Designing a minibinder against the regulator YhcF

A threonine on one of the target's helices draws hydrogen bonds from three different residues of the starting binder. The target is the GntR-family DNA-binding transcriptional regulator YhcF from Arcanobacterium phocae, possibly just one domain of it, and the binder is a helical protein of 81 residues. All structures and effects on binding here are computed, not measured.

Target sequence: MGDGAIPHVTKKLGNYLRVDIHLVTWLISHVTNQGGEGMNDGQHNLIFNSTTPIYLQIAQHIREQILDGQLTAGSQIMSTTQYATTYRINPATANKAFNLLQSEGLIFKQRGIGMFVTDDATAILKRRGQESYLRATLGPAIAAGRSLGFTNQEITTFVDALLEEEQ

Starting binder: MTPAERIEEAGYEDKYVALGMLFEYMQDNLSDEEFEIVLEFYDEAEEEGFDALYDSFLNEIGAAEGSKYADAFDEFLASRQ

This is the structural model for those sequences.
Amino acid sequence: MGDGAIPHVTKKLGNYLRVDIHLVTWLISHVTNQGGEGMNDGQHNLIFNSTTPIYLQIAQHIREQILDGQLTAGSQIMSTTQYATTYRINPATANKAFNLLQSEGLIFKQRGIGMFVTDDATAILKRRGQESYLRATLGPAIAAGRSLGFTNQEITTFVDALLEEEQ
Amino acid sequence: MTPAERIEEAGYEDKYVALGMLFEYMQDNLSDEEFEIVLEFYDEAEEEGFDALYDSFLNEIGAAEGSKYADAFDEFLASRQ
């Protein structure tokens, strides 16, 4: 069922396979943190929470490293052994994360050597984030504005004003 | 000797290192279909805990003498030399 607030955008988003809410959440956090604090760049360590399967957390951490430039095309990522020893986890859990990332086109395996970031990884992740941003962030914000009674023209004017503040 | 005793004799001091390197060796040297069976053992033992993985998986290798998995384990230990 489409939301009546942005019907043709909702229809277009319905043609995409899925939305990765964790990727959008990370991007929003990354953007807002650039605005004013001394950024804590030294806190890239992965710390597991108990509510999300560990292999999904590993996969998300690698996606974040790709998006923020720590892992570029052709970079070798940590092996299953390195994940097992560093985080005291089953190597099969790291392997599950790697299989997921491979199915997404983000990494590839060179047998006997290791796992490497694909040439397309950053572009894939940016496209997925853009699709998720429209559905998970901008779409609901526009719908909320319409519920408060703002016209389309007023919402457009608000967006223009916000974009000018960024300069 | 048990497979666990053979791992210790080969010089592995850390279970995570031993199981991680064995996992990678089998992934690289078994077919995809053969390796899926290894994954089933690792996944099943994860529910029982990591120490159970060490004991259970290595016991299965010892019971499967002559299998491709026991051969791969022997080859893994020989590659350490």

That threonine is Thr81. Each mutant is compared with the parent sequence, meaning the best design so far.

Problem: The binder's Leu19, in its second helix, only grazes the target's Pro91. What does methionine in its place do?

Solution: The mutant is predicted to bind better and becomes the parent sequence. Methionine also just grazes Pro91, while the binder shifts, losing its Tyr42 contact with target Ala92 and its Asp43 salt bridge to target Lys96. These contacts do not explain the gain.

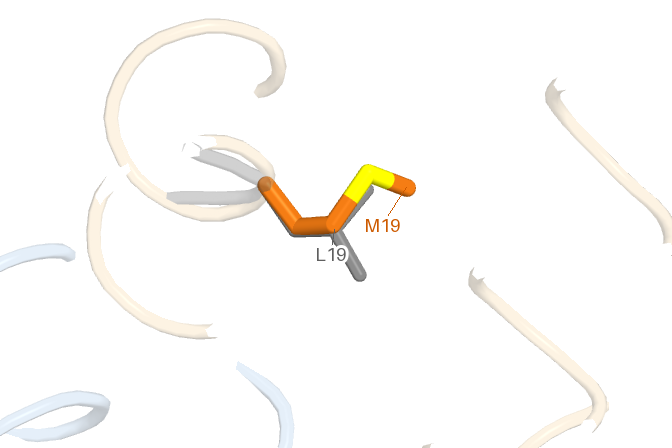
Methionine (orange) in place of Leu19 (gray), with no target residue, otherwise shown in blue, near enough to draw. In every panel, a dashed line is a polar contact in that particular model; the text counts only contacts that most of the models share.

Problem: Glu46, in the binder's third helix, hydrogen-bonds to the target's Thr93. How does tyrosine fare there?

Solution: Computed binding goes down. The pose moves and the ring lies against target Ile89 and Asn90, which apparently does not make up for the lost carboxylate and its hydrogen bond.

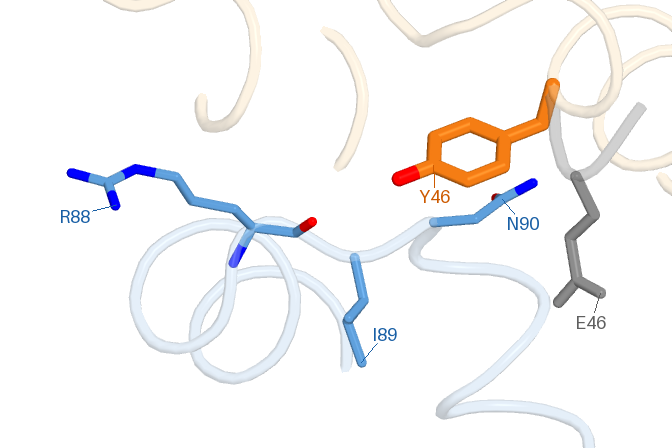
Tyrosine in place of Glu46, with target Arg88, Ile89 and Asn90.

Problem: Next door, the binder's Ala45 brushes the target's Val24 and Asn90. What follows from serine in its place?

Solution: Predicted binding stays about level, and the parent sequence is kept. The pose shifts and serine finds no lasting partner, suggesting that those light contacts matter little.

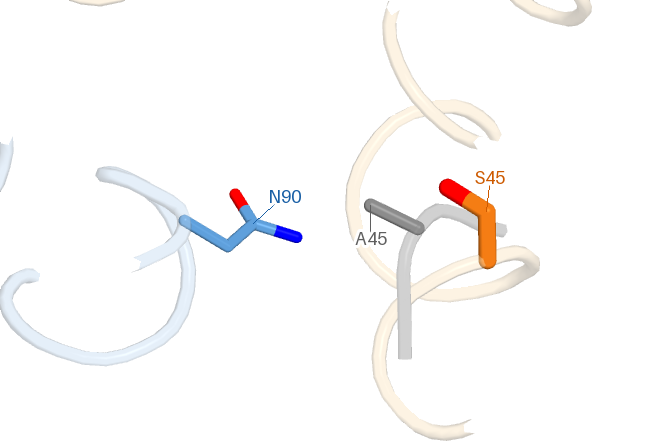
Serine in place of Ala45, with target Asn90.

Problem: Gly20, in the binder's second helix, makes a backbone hydrogen bond to the target's Thr81. What happens with tyrosine in place of Gly20?

Solution: The mutant is predicted to bind far worse, and its position on the target is too uncertain to describe. Glycine probably lets the helix lie so close that a ring has no room.

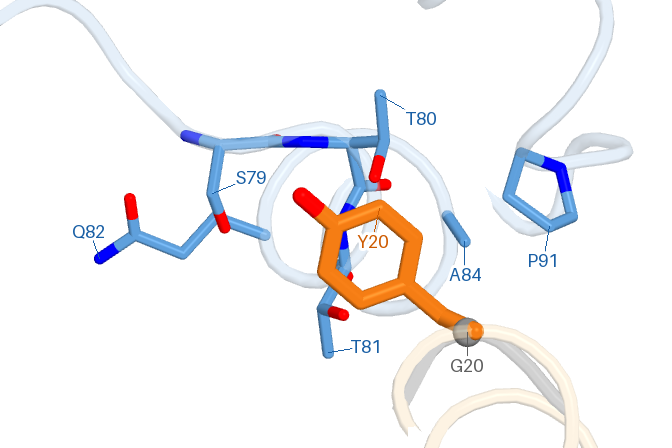
Tyrosine in place of Gly20, overlaid on the earlier pose, with target residues including Thr80, Thr81, Ala84 and Pro91.

Problem: The binder's Leu39, in the third helix, rests against the target's Ala92. What is the effect of serine here?

Solution: The mutation is predicted to be helpful and is carried forward. Serine only skims target Ala92 and Asn95, but the binder resettles: its Asp43 regains the salt bridge to target Lys96, and its Glu46 meets target Asn90. A smaller side chain may let this helix seat more comfortably.

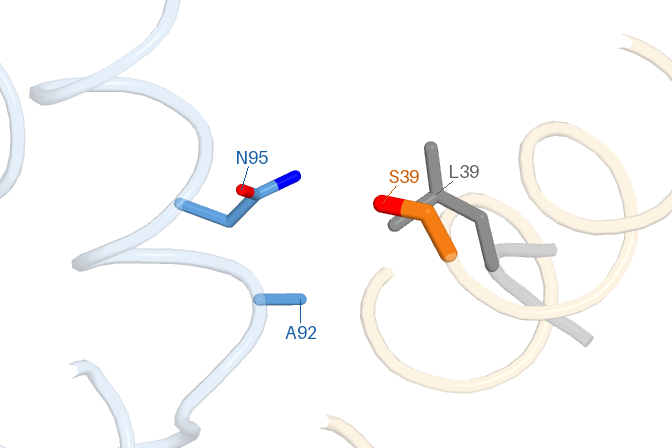
Serine in place of Leu39, with target Ala92 and Asn95.

Problem: The binder's Glu46 now leans on the target's Asn90. How does aspartate, with the same charge and one carbon fewer, compare?

Solution: The predicted effect is negative. Aspartate holds no stable contact, and the pose shifts, bringing binder Tyr25 against target Leu23 and Trp26, and binder Phe41 against target Leu13. Together with the tyrosine result, this suggests that the position needs both glutamate's acidic tip and its reach.

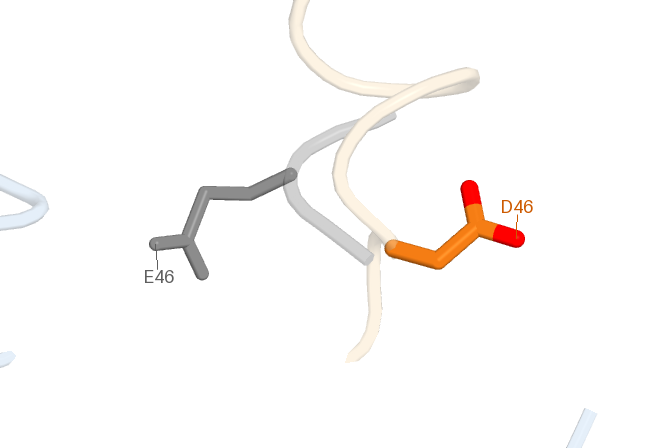
Aspartate in place of Glu46, with no target residue near enough to draw.

Problem: Glu24, in the binder's second helix, hydrogen-bonds to the target's Ser79, Thr80 and Thr81, including the backbone of both threonines. What does arginine in its place bring?

Solution: Computed binding goes down sharply. The binder adopts a different pose, with the arginine against target Arg88, positive beside positive. A carboxylate accepts hydrogen bonds from hydroxyls and backbone amides, whereas arginine is a donor, so the mutation likely removes an anchor.

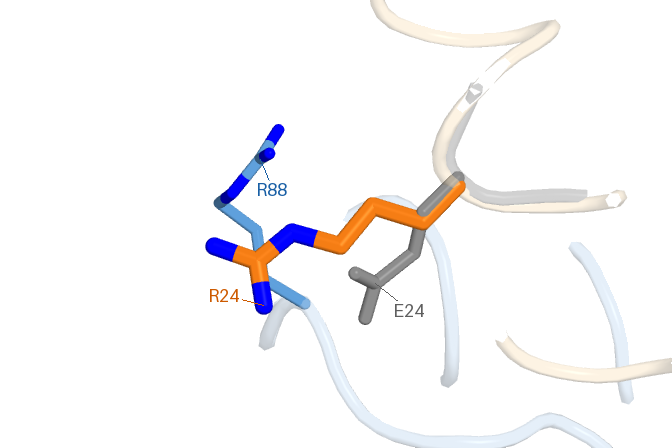
Arginine in place of Glu24, with target Arg88.

Problem: Tyr42, in the binder's third helix, touches the target's Pro91 and makes a backbone hydrogen bond to its Asn90. How does leucine do instead?

Solution: This mutant is predicted to bind better and takes over as the parent sequence. Leucine keeps the hydrogen bond and sits against target Ala92. The binder's Met19, Glu46 and Leu53 gain contacts with target Pro91, Thr93 and Asn90 respectively, although its Gln27 and Asp28 let go of target Lys109. Removing the ring plausibly allows a closer fit around Pro91.

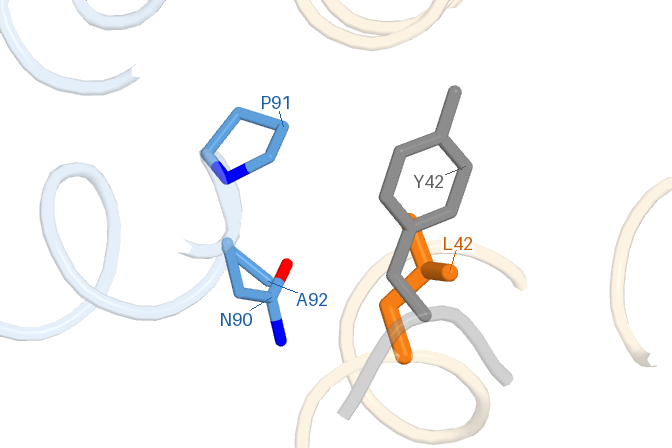
Leucine in place of Tyr42, with target Asn90, Pro91 and Ala92.

Problem: Gln27, in the binder's second helix, hydrogen-bonds to the target's Asn95 and has a backbone hydrogen bond with its Arg111. What changes with histidine in place of Gln27?

Solution: The mutation is predicted to be harmless but no improvement, so glutamine stays. Histidine keeps the Arg111 bond and trades Asn95 for contact with target Lys109, which also regains its salt bridge to binder Asp28. Gains and losses seem to cancel.

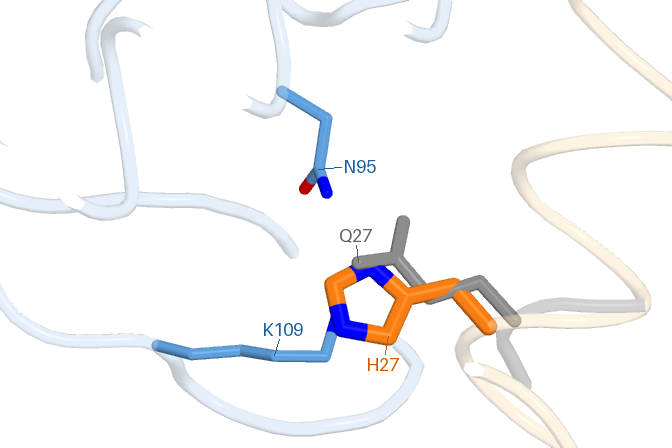
Histidine in place of Gln27, with target Asn95 and Lys109.

Problem: The binder's Gly20 still has its backbone bond to the target's Thr81. What does valine do at this position?

Solution: The predicted effect is strongly negative. Valine presses against target Thr81, Ala84 and Pro91, and the pose shifts. Binder Tyr16 gains hydrogen bonds to the backbone of target Ala84 and Ile89, but binder Val17 leaves target Thr85, and binder Glu24 loses its bonds to target Ser79 and the Thr80 backbone. Like tyrosine, valine appears too bulky for this close approach.

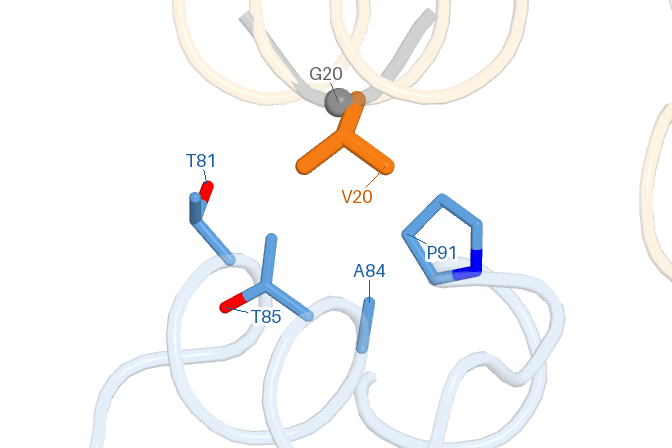
Valine in place of Gly20, with target Thr81, Ala84, Thr85 and Pro91.

Problem: Leu53, in the binder's fourth helix, lies against the target's Asn90. What comes of histidine in its place?

Solution: The mutation is predicted to be harmful. Histidine makes no persistent contact, and although binder Leu42 picks up target Pro91, binder Glu24 loses its bonds to target Ser79 and the backbone of Thr80 and Thr81. Leucine may help hold the binder at the angle those bonds need.

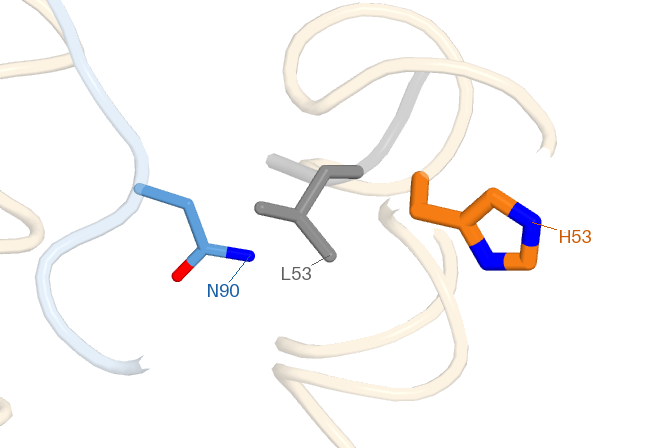
Histidine in place of Leu53, with target Asn90.

Problem: Val17, in the binder's second helix, contacts the target's Thr85. How does glutamate in place of Val17 perform?

Solution: Computed binding goes up, and the mutation joins the parent sequence. Glutamate keeps the Thr85 contact, while target Lys109 regains its contact with binder Gln27 and its salt bridge to binder Asp28. Glutamate suits helices better than valine and may steady this one, though it forms no salt bridge to the target itself.

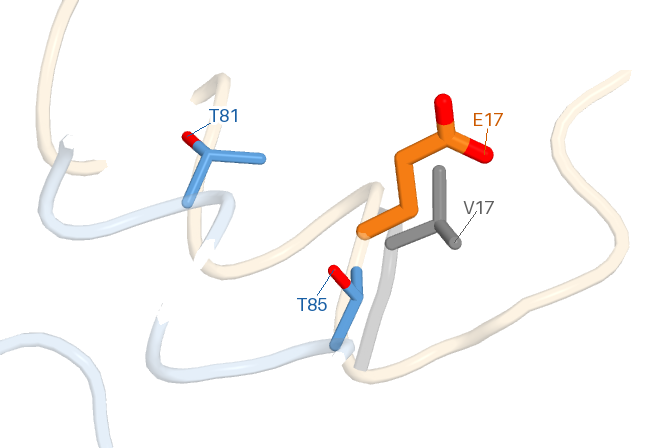
Glutamate in place of Val17, with target Thr81 and Thr85.

Problem: Asn29, late in the binder's second helix, lightly touches the target's Arg111. What does threonine do there?

Solution: The predicted effect is neutral, and the mutation is not kept. Threonine is equally peripheral, and a new backbone hydrogen bond between binder Leu30 and target Arg111 brings no evident benefit.

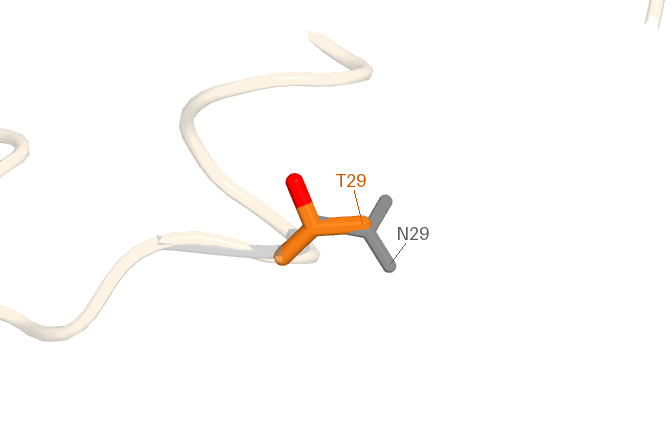
Threonine in place of Asn29, with no target residue near enough to draw.

Problem: Asp43, in the binder's third helix, forms a salt bridge with the target's Lys96. What happens with uncharged glutamine in its place?

Solution: The mutant is predicted to bind about as well, and aspartate remains. Glutamine merely brushes target Asn90, Ala92 and Lys96. The bridge seems dispensable, perhaps because water competes for both charges.

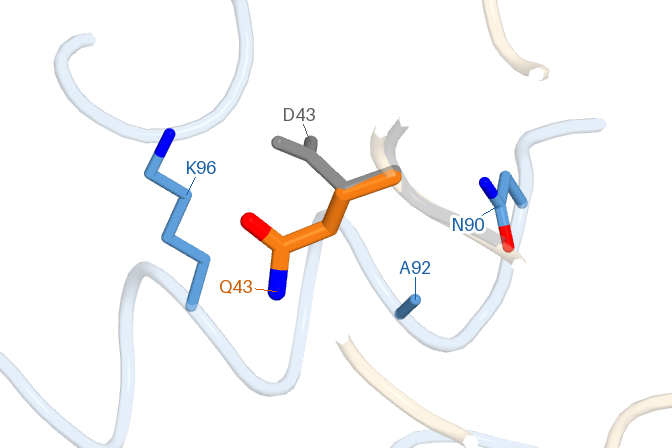
Glutamine in place of Asp43, with target Asn90, Ala92 and Lys96.

Problem: Tyr16, in the binder's second helix, nestles among the target's Ala84, Thr85, Arg88 and Ile89. How does phenylalanine, lacking the hydroxyl, compare?

Solution: Computed binding hardly moves, so tyrosine is retained. Phenylalanine touches the same residues, implying that the ring does the work.

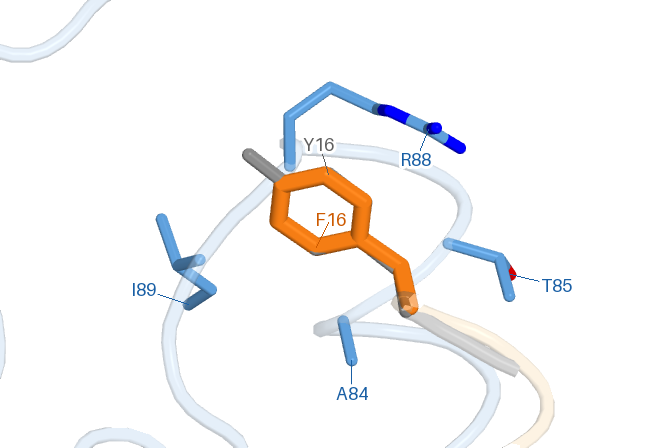
Phenylalanine in place of Tyr16, with target Ala84, Thr85, Arg88 and Ile89.

The best design carries glutamate in place of Val17, methionine in place of Leu19, serine in place of Leu39 and leucine in place of Tyr42. It is predicted to bind far better than the starting binder, with a confidently modelled interface.

Final binder: MTPAERIEEAGYEDKYEAMGMLFEYMQDNLSDEEFEIVSEFLDEAEEEGFDALYDSFLNEIGAAEGSKYADAFDEFLASRQ

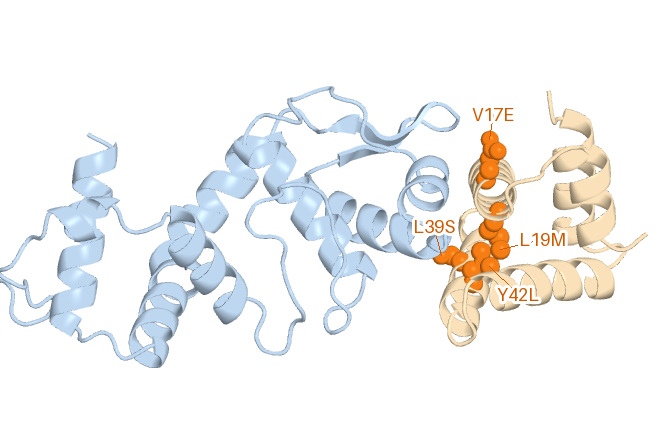
The final complex, with the target pale blue, the binder pale orange and the side chains that differ from the start as orange spheres.

The predictions favor a binder whose second helix lies close to the target's Thr81, with glycine at binder position 20 and glutamate at 24 to bond with target Ser79, Thr80 and Thr81. Along that helix they favor an aromatic ring at 16, glutamate at 17 and methionine at 19. The binder's Phe23 against target Pro91, Asp14 paired with Arg88, Asp28 with Lys109 and Asp32 with Arg111 also belong to the modelled interface, but their importance is untested.

Around the target's Asn90 to Thr93, the predictions favor a small serine at binder position 39, leucine at 42 and 53, and a full-length glutamate at 46. Binder positions 27, 29, 43 and 45 tolerate the substitutions tried. They disfavor bulk at 20, arginine at 24, tyrosine or aspartate at 46, and histidine at 53.